# Tuning an antibody against an archaeal RNase P protein

The target is ribonuclease P protein component 2 from Candidatus Aenigmatarchaeota archaeon: MKLKSMPSLRAKKRYVVFKLHTEDELSYANVRNAVYGSLEEWLGQKEMAVADVRLIQNLWNPKSHTGFIRCGHQHADAVSMGLALVHQIGDSKVAFQTVGVAGTIKSGKRKLEHARY

The starting binder is an antibody Fv: VH: EVKLVESGEGLVKPGGSLKLSCAASGFTFRWFDMSWVRQTPEKRLDWVAYIKYNGSQKYYADTVKGRFTISRDNARNTLYLQMSSLKSEDTAMYYCTRDEGPEEGHGMDVWGTGTTVTVSS VL: DIVMTQSQKFMSTSVGDRVSVTCKASQNINNNLAWYQQKSGQSPKVVIYSASNRYSGVPDRFTGSGSGTDFTLTISNVQSEDLAEYFCHQSYSYPRTFGGGTKLEIK

In silico complex, binder last:
Amino acid sequence: MKLKSMPSLRAKKRYVVFKLHTEDELSYANVRNAVYGSLEEWLGQKEMAVADVRLIQNLWNPKSHTGFIRCGHQHADAVSMGLALVHQIGDSKVAFQTVGVAGTIKSGKRKLEHARY
Amino acid sequence: EVKLVESGEGLVKPGGSLKLSCAASGFTFRWFDMSWVRQTPEKRLDWVAYIKYNGSQKYYADTVKGRFTISRDNARNTLYLQMSSLKSEDTAMYYCTRDEGPEEGHGMDVWGTGTTVTVSS
Amino acid sequence: DIVMTQSQKFMSTSVGDRVSVTCKASQNINNNLAWYQQKSGQSPKVVIYSASNRYSGVPDRFTGSGSGTDFTLTISNVQSEDLAEYFCHQSYSYPRTFGGGTKLEIK
Repeated sequence: MKLKSMPSLRAKKRYVVFKLHTEDELSYANVRNAVYGSLEEWLGQKEMAVADVRLIQNLWNPKSHTGFIRCGHQHADAVSMGLALVHQIGDSKVAFQTVGVAGTIKSGKRKLEHARY
Repeated sequence: EVKLVESGEGLVKPGGSLKLSCAASGFTFRWFDMSWVRQTPEKRLDWVAYIKYNGSQKYYADTVKGRFTISRDNARNTLYLQMSSLKSEDTAMYYCTRDEGPEEGHGMDVWGTGTTVTVSS
Repeated sequence: DIVMTQSQKFMSTSVGDRVSVTCKASQNINNNLAWYQQKSGQSPKVVIYSASNRYSGVPDRFTGSGSGTDFTLTISNVQSEDLAEYFCHQSYSYPRTFGGGTKLEIK
């Protein structure tokens, strides 16, 4: 059976919107590795797959160090906790701040506009 | 150090079958979506197939639906493309690519060196 | 299917010049557009994602612009190593599709 061209975008999902606090410039690749590594340690490989986690590359802002992690709606709190566990990327000290949790990208962008750091 | 290496090149007749493999190294393969992209002799790039990092979703170009199957073995860091009912139009260089997934729309940031499939009488 | 059109198959330029490669989508794709560079004998490499963001390691002389249906890759101060074919790619919907390519030649 062939799959339809449209993915199952209607599955309940959430966006964990974050600010990464650091004095250094970090590449997307290093941020992605740190995020996925911490979430996998926190959730385990099985739950990581169930959570349907995805750091969204085109929503990563390399200047402001803000980004979006899409996940299943029941895993938003666990994702936020896993981010909070990251203290270092490479040689750089970092801290993740969950700015908010949103149901749409548009809502998440509004949360970033109103955030205080 | 991030590396994708395809294998399984072949010359096959129309209607034949071939299985391509892609070995990944230098990154944690199970964290990344993957795609196959092919480049025709005319240099046109055609996206062929996509598979989610956990294997739970697969998408195919209309021109290969029902004939090609993408799969992955995360324990062996390997991506596959099973091709059947091959046509001359399938003649191309096939690239394994690391992909960021569907709607959030961006490029495939790591490409393999490619493997050649030739379908001819 | 979303058709991506690069109407210029070939472009000639000189070192130091500014050149623009255009791409038109058959429907609105918002900013879901990437640009790839492919040098002779090599695999494609992404240079721009999300229409206007440079990929890591891409020189500042590469600039992406546009949204909706009309997109442009601009190379300022063209260098000899920019000799390549350039492809646009939409990731708005499946099937994901590429433009036909624009080959940049340096005189």

The site spans helical target residues, including Arg32, Tyr36 and Glu40, a loop from Asp52 to Ile56, the adjoining Gln57 and Asn58, and Arg70 on a strand. Antibody residues are marked heavy-chain or light-chain and numbered sequentially along each chain; unmarked residues belong to the target.

Every structure and binding outcome here is predicted from a modeled interface, not measured. Each step is compared with the reference, the best design so far.

## 1. Heavy-chain K52R and E104D

Heavy-chain Lys52, in CDR-H2, forms a salt bridge with Asp52. Heavy-chain Glu104, in CDR-H3, rests on Ile56, pairs with Arg70 and hydrogen-bonds to Asn58 through its own backbone.

Together, the mutations are predicted to improve binding, and both enter the reference. In a shifted pose, the arginine keeps the salt bridge, lies against Arg54 and bonds to the Val53 backbone. The shorter aspartate gives up Arg70 but bonds to the backbone of Gln57 and Asn58. Either set of new bonds could explain the gain.

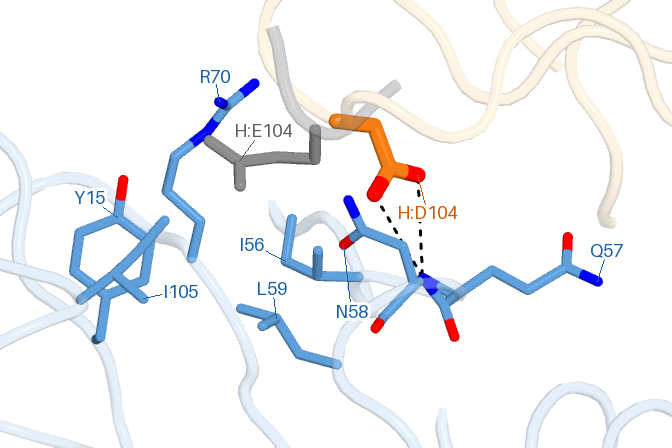
Heavy-chain E104D near Ile56, Gln57, Asn58 and Arg70, with the old side chain gray, the new one orange and target residues blue. In every panel, a dashed line is a polar contact in that particular model; the discussion ignores those that don't recur across predictions.

## 2. Heavy-chain E103W

Heavy-chain Glu103, in CDR-H3, makes a salt bridge with Arg70.

Tryptophan is predicted to be harmless but no help, so the reference stands. The ring only grazes Arg54 and Arg70, suggesting that the salt bridge contributes little in this pose.

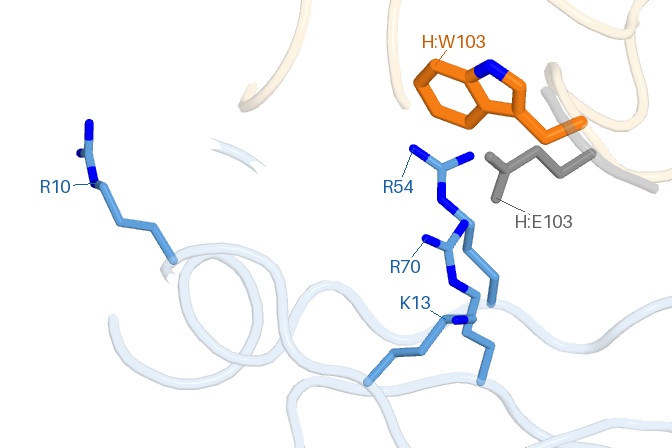
Heavy-chain E103W near Arg54 and Arg70.

## 3. Heavy-chain Q57Y

Heavy-chain Gln57, in CDR-H2, hydrogen-bonds to Arg54.

The tyrosine variant is less likely to bind, by the model, and is dropped. Its ring merely brushes Lys4 and Met6, while heavy-chain Arg52 loses its hold on Val53 and Arg54. The slimmer amide probably helps seat CDR-H2 against the target loop.

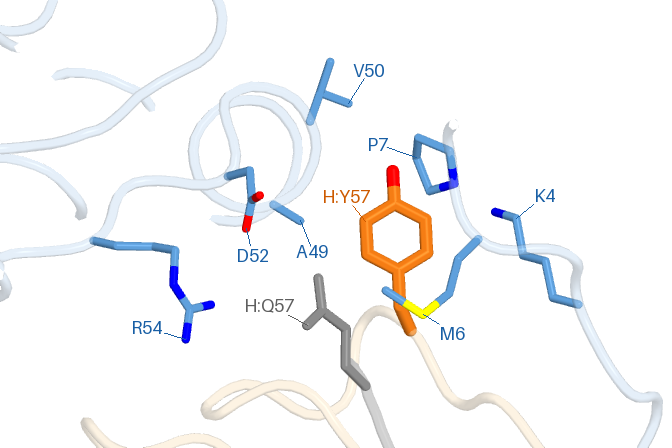
Heavy-chain Q57Y near Lys4, Met6 and Arg54.

## 4. Heavy-chain F32Y and Y53R

Heavy-chain Phe32, in CDR-H1, lies against Arg32, and heavy-chain Tyr53, in CDR-H2, against Tyr36.

The pair is predicted to boost binding greatly and joins the reference. The new tyrosine preserves the ring contact and adds a hydrogen bond to Arg32. The new arginine bonds to Tyr36 and rests on Arg54, despite the positive charges nearby. As the pose shifts, heavy-chain Arg30 settles against Glu40 and Gln45, and heavy-chain Trp31 bonds to Glu40. A closer polar fit seems likely, though neither mutation can be credited alone.

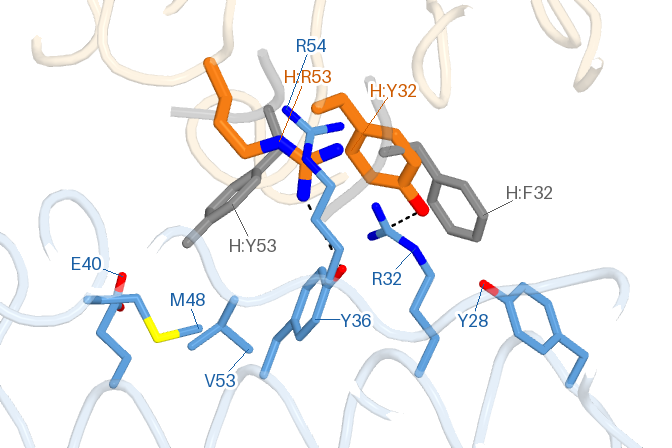
Heavy-chain Y53R and F32Y near Arg32, Tyr36 and Arg54.

## 5. Heavy-chain W31Y

Heavy-chain Trp31, in CDR-H1, covers Asn33, Tyr36, Gly37 and Glu40, and hydrogen-bonds to Glu40.

Tyrosine is predicted to destabilize the complex severely, so tryptophan stays. The Glu40 bond survives, but the Asn33 contact goes, as does the bond from heavy-chain Tyr32 to Arg32. Glycine leaves an open patch on a helix, which the broader indole probably fills better.

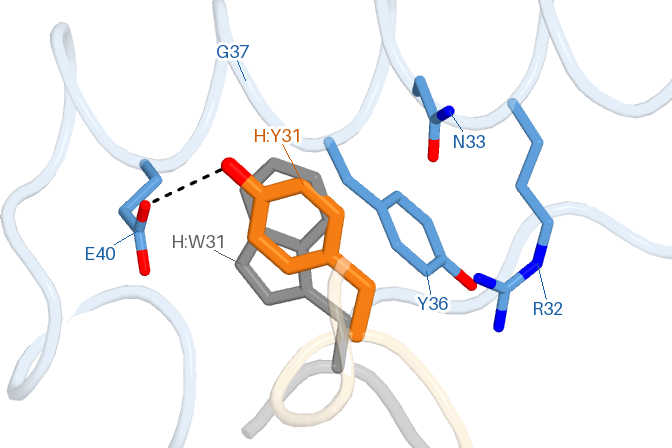
Heavy-chain W31Y near Asn33, Tyr36, Gly37 and Glu40.

## 6. Heavy-chain Y32D

Heavy-chain Tyr32 both leans on Arg32 and hydrogen-bonds to it.

The model predicts that aspartate sharply impairs binding, and it is discarded. It does form a salt bridge with Arg32, but the ring contact disappears and heavy-chain Glu100 loses its bonds to Arg32 and Arg54. An exposed charge pair apparently cannot replace an aromatic face against this arginine.

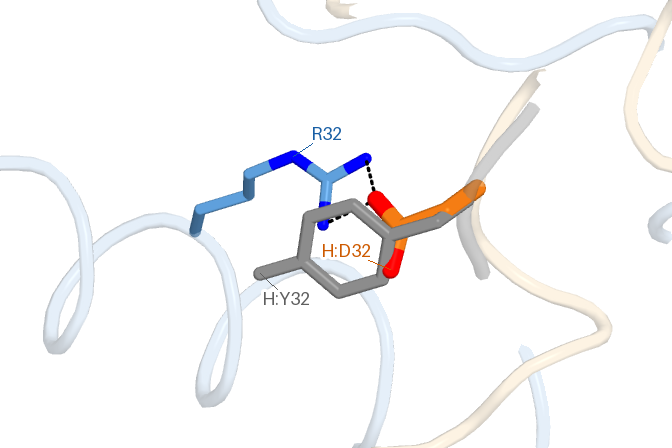
Heavy-chain Y32D beside Arg32.

## 7. Heavy-chain E103D and H106F

In the current pose, heavy-chain Glu103 hardly reaches Arg70. Heavy-chain His106, also in CDR-H3, sits on Gln57 and bonds to the Asn58 backbone.

This combination is predicted to be very harmful and is not kept. The aspartate only skims Lys13 and Arg70. Phenylalanine retains the Gln57 contact but cannot hydrogen-bond, and heavy-chain Asp104 also loses its bond to Asn58. That loosening is a plausible cause, although the mutations are not separated.

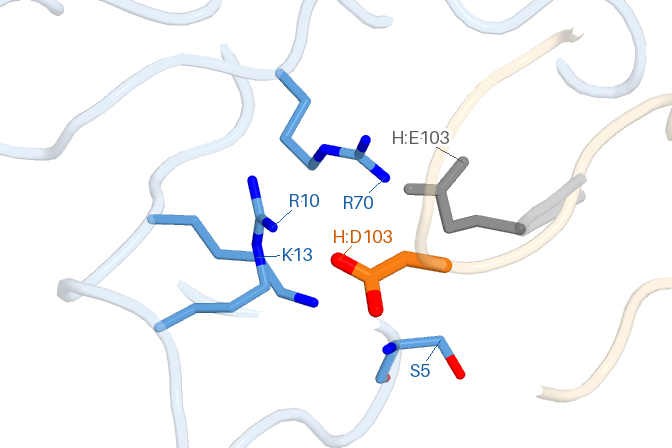
Heavy-chain E103D near Lys13 and Arg70.

## 8. Heavy-chain Y32L and R53L

Heavy-chain Tyr32 bonds to Arg32, while heavy-chain Arg53 bonds to Tyr36 and touches Arg54.

With both leucines, the design is far less likely to bind, by the model, and the reference holds. The first scarcely meets Arg54, and the second rests on Ala49. Neither side chain can hydrogen-bond, which probably suits this polar surface poorly.

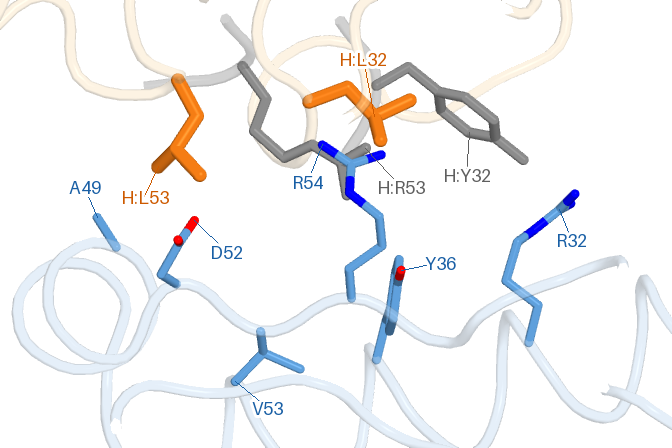
Heavy-chain R53L and Y32L near Arg32, Tyr36, Ala49 and Arg54.

## 9. Heavy-chain D104W

Heavy-chain Asp104 now pairs with Arg70, and its backbone bonds to Asn58.

Tryptophan is predicted to diminish binding drastically and is set aside. It lies on Ile56 and Arg70 but makes neither polar link, and heavy-chain Arg53 loses its Tyr36 bond. The bulk may push the antibody out of register.

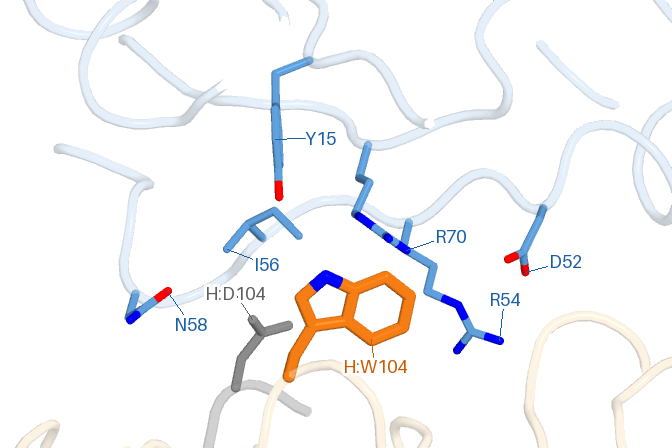
Heavy-chain D104W near Ile56, Asn58 and Arg70.

## 10. Light-chain S50L

Light-chain Ser50, in CDR-L2, hydrogen-bonds to Asn58.

The prediction is that leucine impairs binding, so serine remains. Leucine touches Asn58 without bonding, and heavy-chain Asp104 and His106 both lose their bonds to that residue. A small polar side chain seems to fit this crowded spot better.

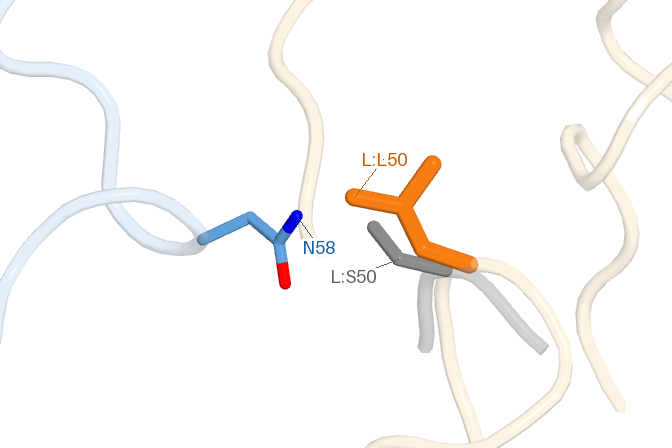
Light-chain S50L beside Asn58.

## 11. Heavy-chain Y50W

Heavy-chain Tyr50, in CDR-H2, has only slight contact with Arg54.

Tryptophan is predicted to destabilize the complex and is not adopted. It finds no lasting target contact, and the shifted pose loses bonds to Tyr36, Arg54 and Asn58. The effect is probably indirect, perhaps through crowding of the antibody's own loops.

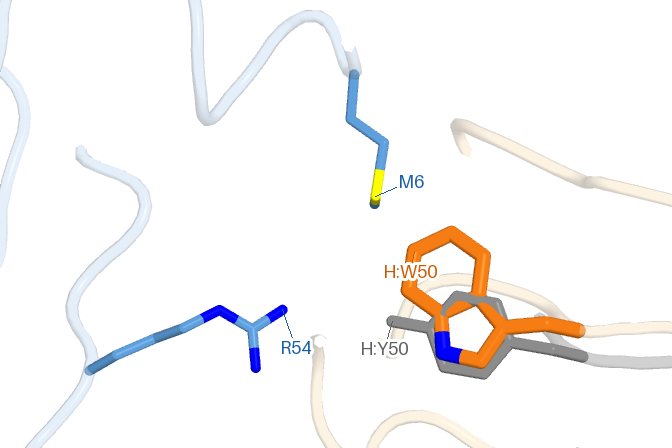
Heavy-chain Y50W near Met6 and Arg54.

## 12. Light-chain Y49D

Light-chain Tyr49, a framework residue, lies against Gln57 and Asn58.

By the model, aspartate makes binding much less likely, and the reference is unchanged. The short acid has no stable contact with the target, and heavy-chain bonds to Arg32 and Tyr36 vanish as the pose moves. The ring may act as a shelf that orients the whole interface.

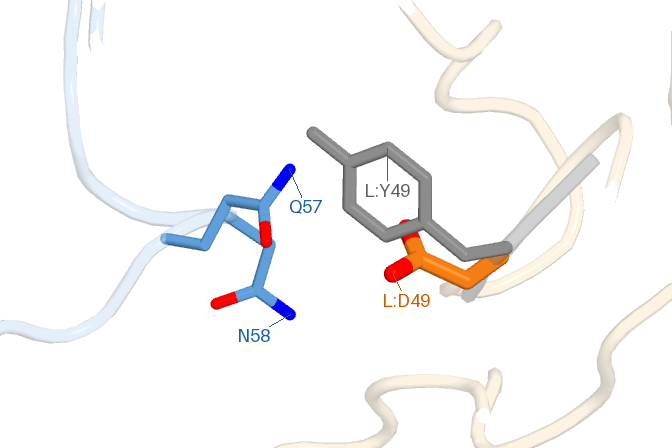
Light-chain Y49D near Gln57 and Asn58.

## 13. Heavy-chain E100S

Heavy-chain Glu100, in CDR-H3, hydrogen-bonds to Tyr28, pairs with Arg32 and bonds to Arg54 through its backbone.

Serine is predicted to be helpful and becomes part of the reference. Of those links, it keeps only the backbone bond. The pose shifts, with heavy-chain Arg52 pressing on Asp52 and heavy-chain Arg53 bonding to the Val53 backbone, while heavy-chain Asp104 releases Arg70. The contacts do not clearly explain the gain, though a smaller residue may let the loops settle closer.

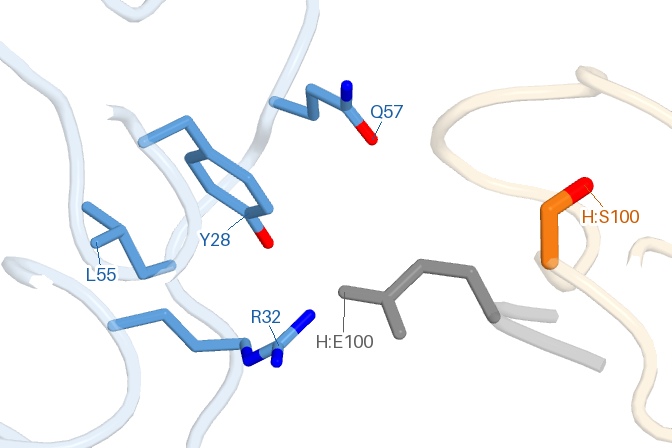
Heavy-chain E100S near Tyr28, Arg32, Leu55 and Gln57.

## 14. Heavy-chain R30F and Y32F

Heavy-chain Arg30, in CDR-H1, touches Gln45 and forms a salt bridge with Glu40. Heavy-chain Tyr32 lies on Arg32 and bonds to it.

The two phenylalanines are predicted to diminish binding steeply, and neither is retained. The first touches Glu40, Gln45 and Met48, and the second stays on Arg32, but the salt bridge and hydrogen bond are gone. Packing alone appears insufficient, though either mutation could dominate.

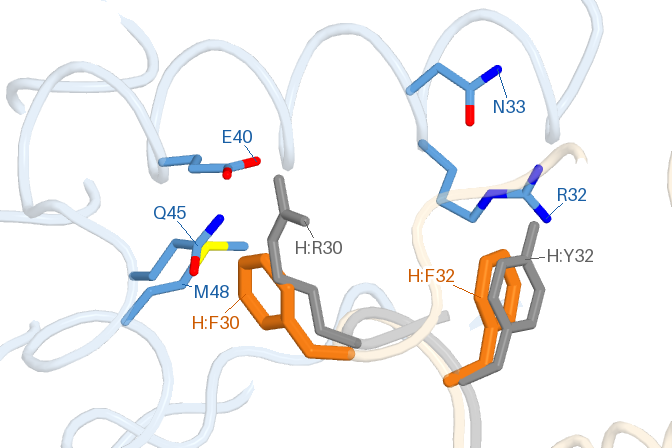
Heavy-chain R30F and Y32F near Arg32, Glu40, Gln45 and Met48.

## 15. Heavy-chain R53Y and N54D

Heavy-chain Arg53 bonds to Tyr36 and the Val53 backbone. Its neighbor, heavy-chain Asn54, bonds to Asp52 and the Ala49 backbone.

Binding is predicted to be badly impaired, so the reference stays. Tyrosine keeps the Val53 bond but only rests against Tyr36. Aspartate touches Ala49 without the amide's bonds. Replacing a hydrogen-bond donor with a negative charge near Asp52 may hurt, but this pairing cannot isolate that effect.

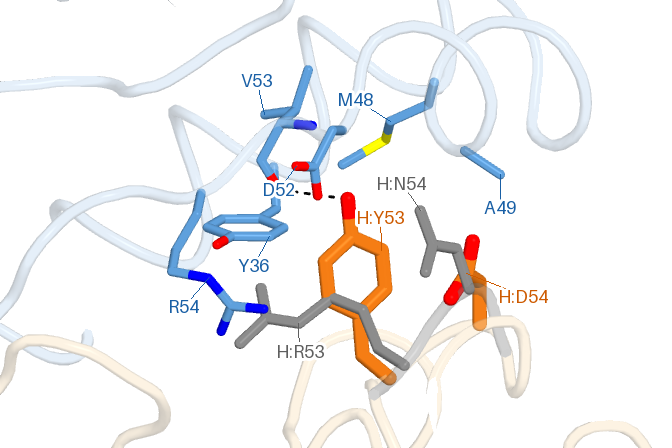
Heavy-chain R53Y and N54D near Tyr36, Ala49, Asp52 and Val53.

## 16. Heavy-chain D104T

Heavy-chain Asp104 nestles against Ile56, Gln57 and Asn58, bonding to the backbone of the latter two.

Threonine is predicted to be highly harmful and is rejected. The model cannot place this variant reliably, so its contacts are unknown. A branched, neutral side chain may be unable to reproduce the carboxylate's backbone bonds.

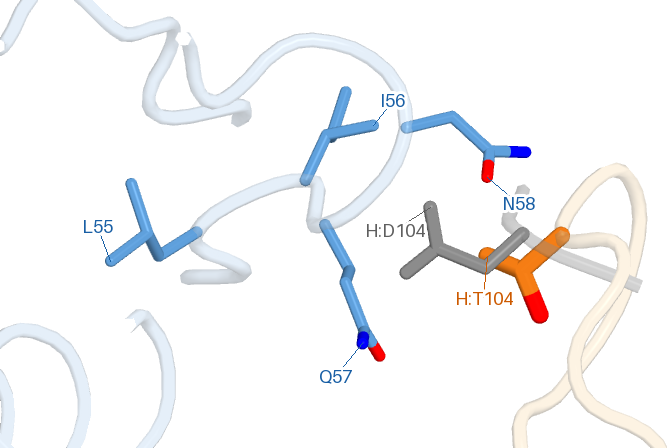
Heavy-chain D104T, laid onto the reference pose, near Ile56, Gln57 and Asn58.

## 17. Heavy-chain R53M and E103R

Heavy-chain Arg53 links Tyr36 and Val53, while heavy-chain Glu103 now forms salt bridges with Arg54 and Arg70.

These mutations are predicted to destabilize the complex greatly and are left out. No dependable pose emerges. Methionine lacks arginine's hydrogen-bond donors, and the introduced arginine could repel the target's own, but both explanations are inferences.

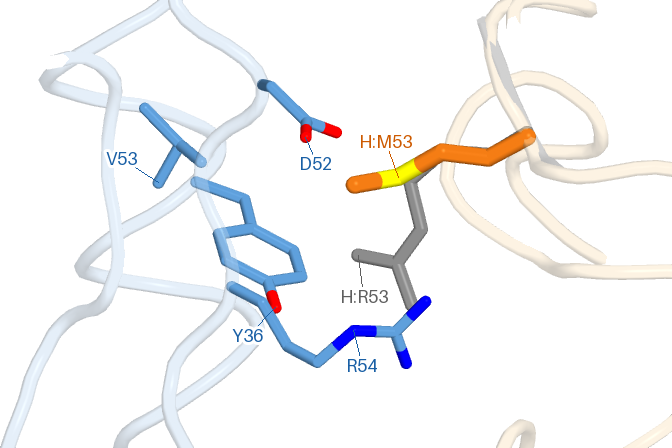
Heavy-chain R53M, laid onto the reference pose, near Tyr36, Val53 and Arg54.

## The final design

The best design overall comes from step 13 and carries heavy-chain F32Y, K52R, Y53R, E100S and E104D: VH: EVKLVESGEGLVKPGGSLKLSCAASGFTFRWYDMSWVRQTPEKRLDWVAYIRRNGSQKYYADTVKGRFTISRDNARNTLYLQMSSLKSEDTAMYYCTRDSGPEDGHGMDVWGTGTTVTVSS VL: DIVMTQSQKFMSTSVGDRVSVTCKASQNINNNLAWYQQKSGQSPKVVIYSASNRYSGVPDRFTGSGSGTDFTLTISNVQSEDLAEYFCHQSYSYPRTFGGGTKLEIK

Its interface is modeled with confidence, and it is predicted to bind far better than the start.

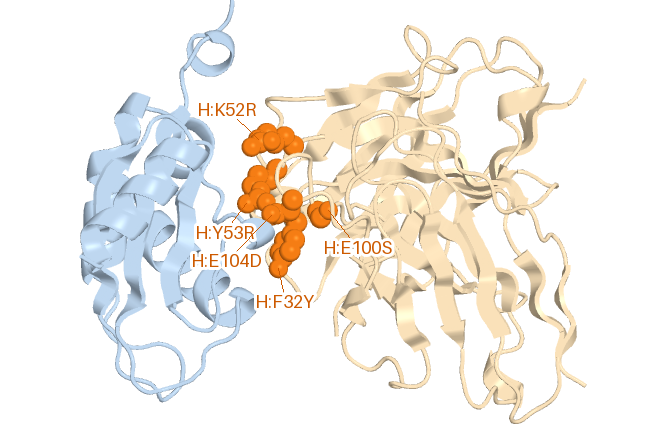
The final complex, with the target pale blue, the binder pale orange and side chains that differ from the start as orange spheres.

## What this target wants

On the helix from Arg32 to Glu40, the predictions favor large side chains that both pack and make polar bonds: heavy-chain Arg30 at Glu40, heavy-chain Trp31 over Gly37 and heavy-chain Tyr32 against Arg32. Around Ala49, Asp52 and Val53, they favor donors such as heavy-chain Arg52, Arg53 and Asn54, with heavy-chain Gln57 nearby. Several of these preferences rest on paired mutations.

At Gln57 and Asn58, the favored arrangement is a short acid, heavy-chain Asp104, supported by heavy-chain His106 and light-chain Tyr49 and Ser50. Heavy-chain position 100 does better with a small serine than with glutamate. Heavy-chain position 103 tolerates tryptophan in an early pose, though its glutamate pairs with Arg54 and Arg70 in the final one.

The predictions argue against trading hydrogen bonds for purely hydrophobic contact, adding bulk at heavy-chain positions 50, 57 or 104, and replacing interface tyrosines with aspartate, even where that creates a salt bridge.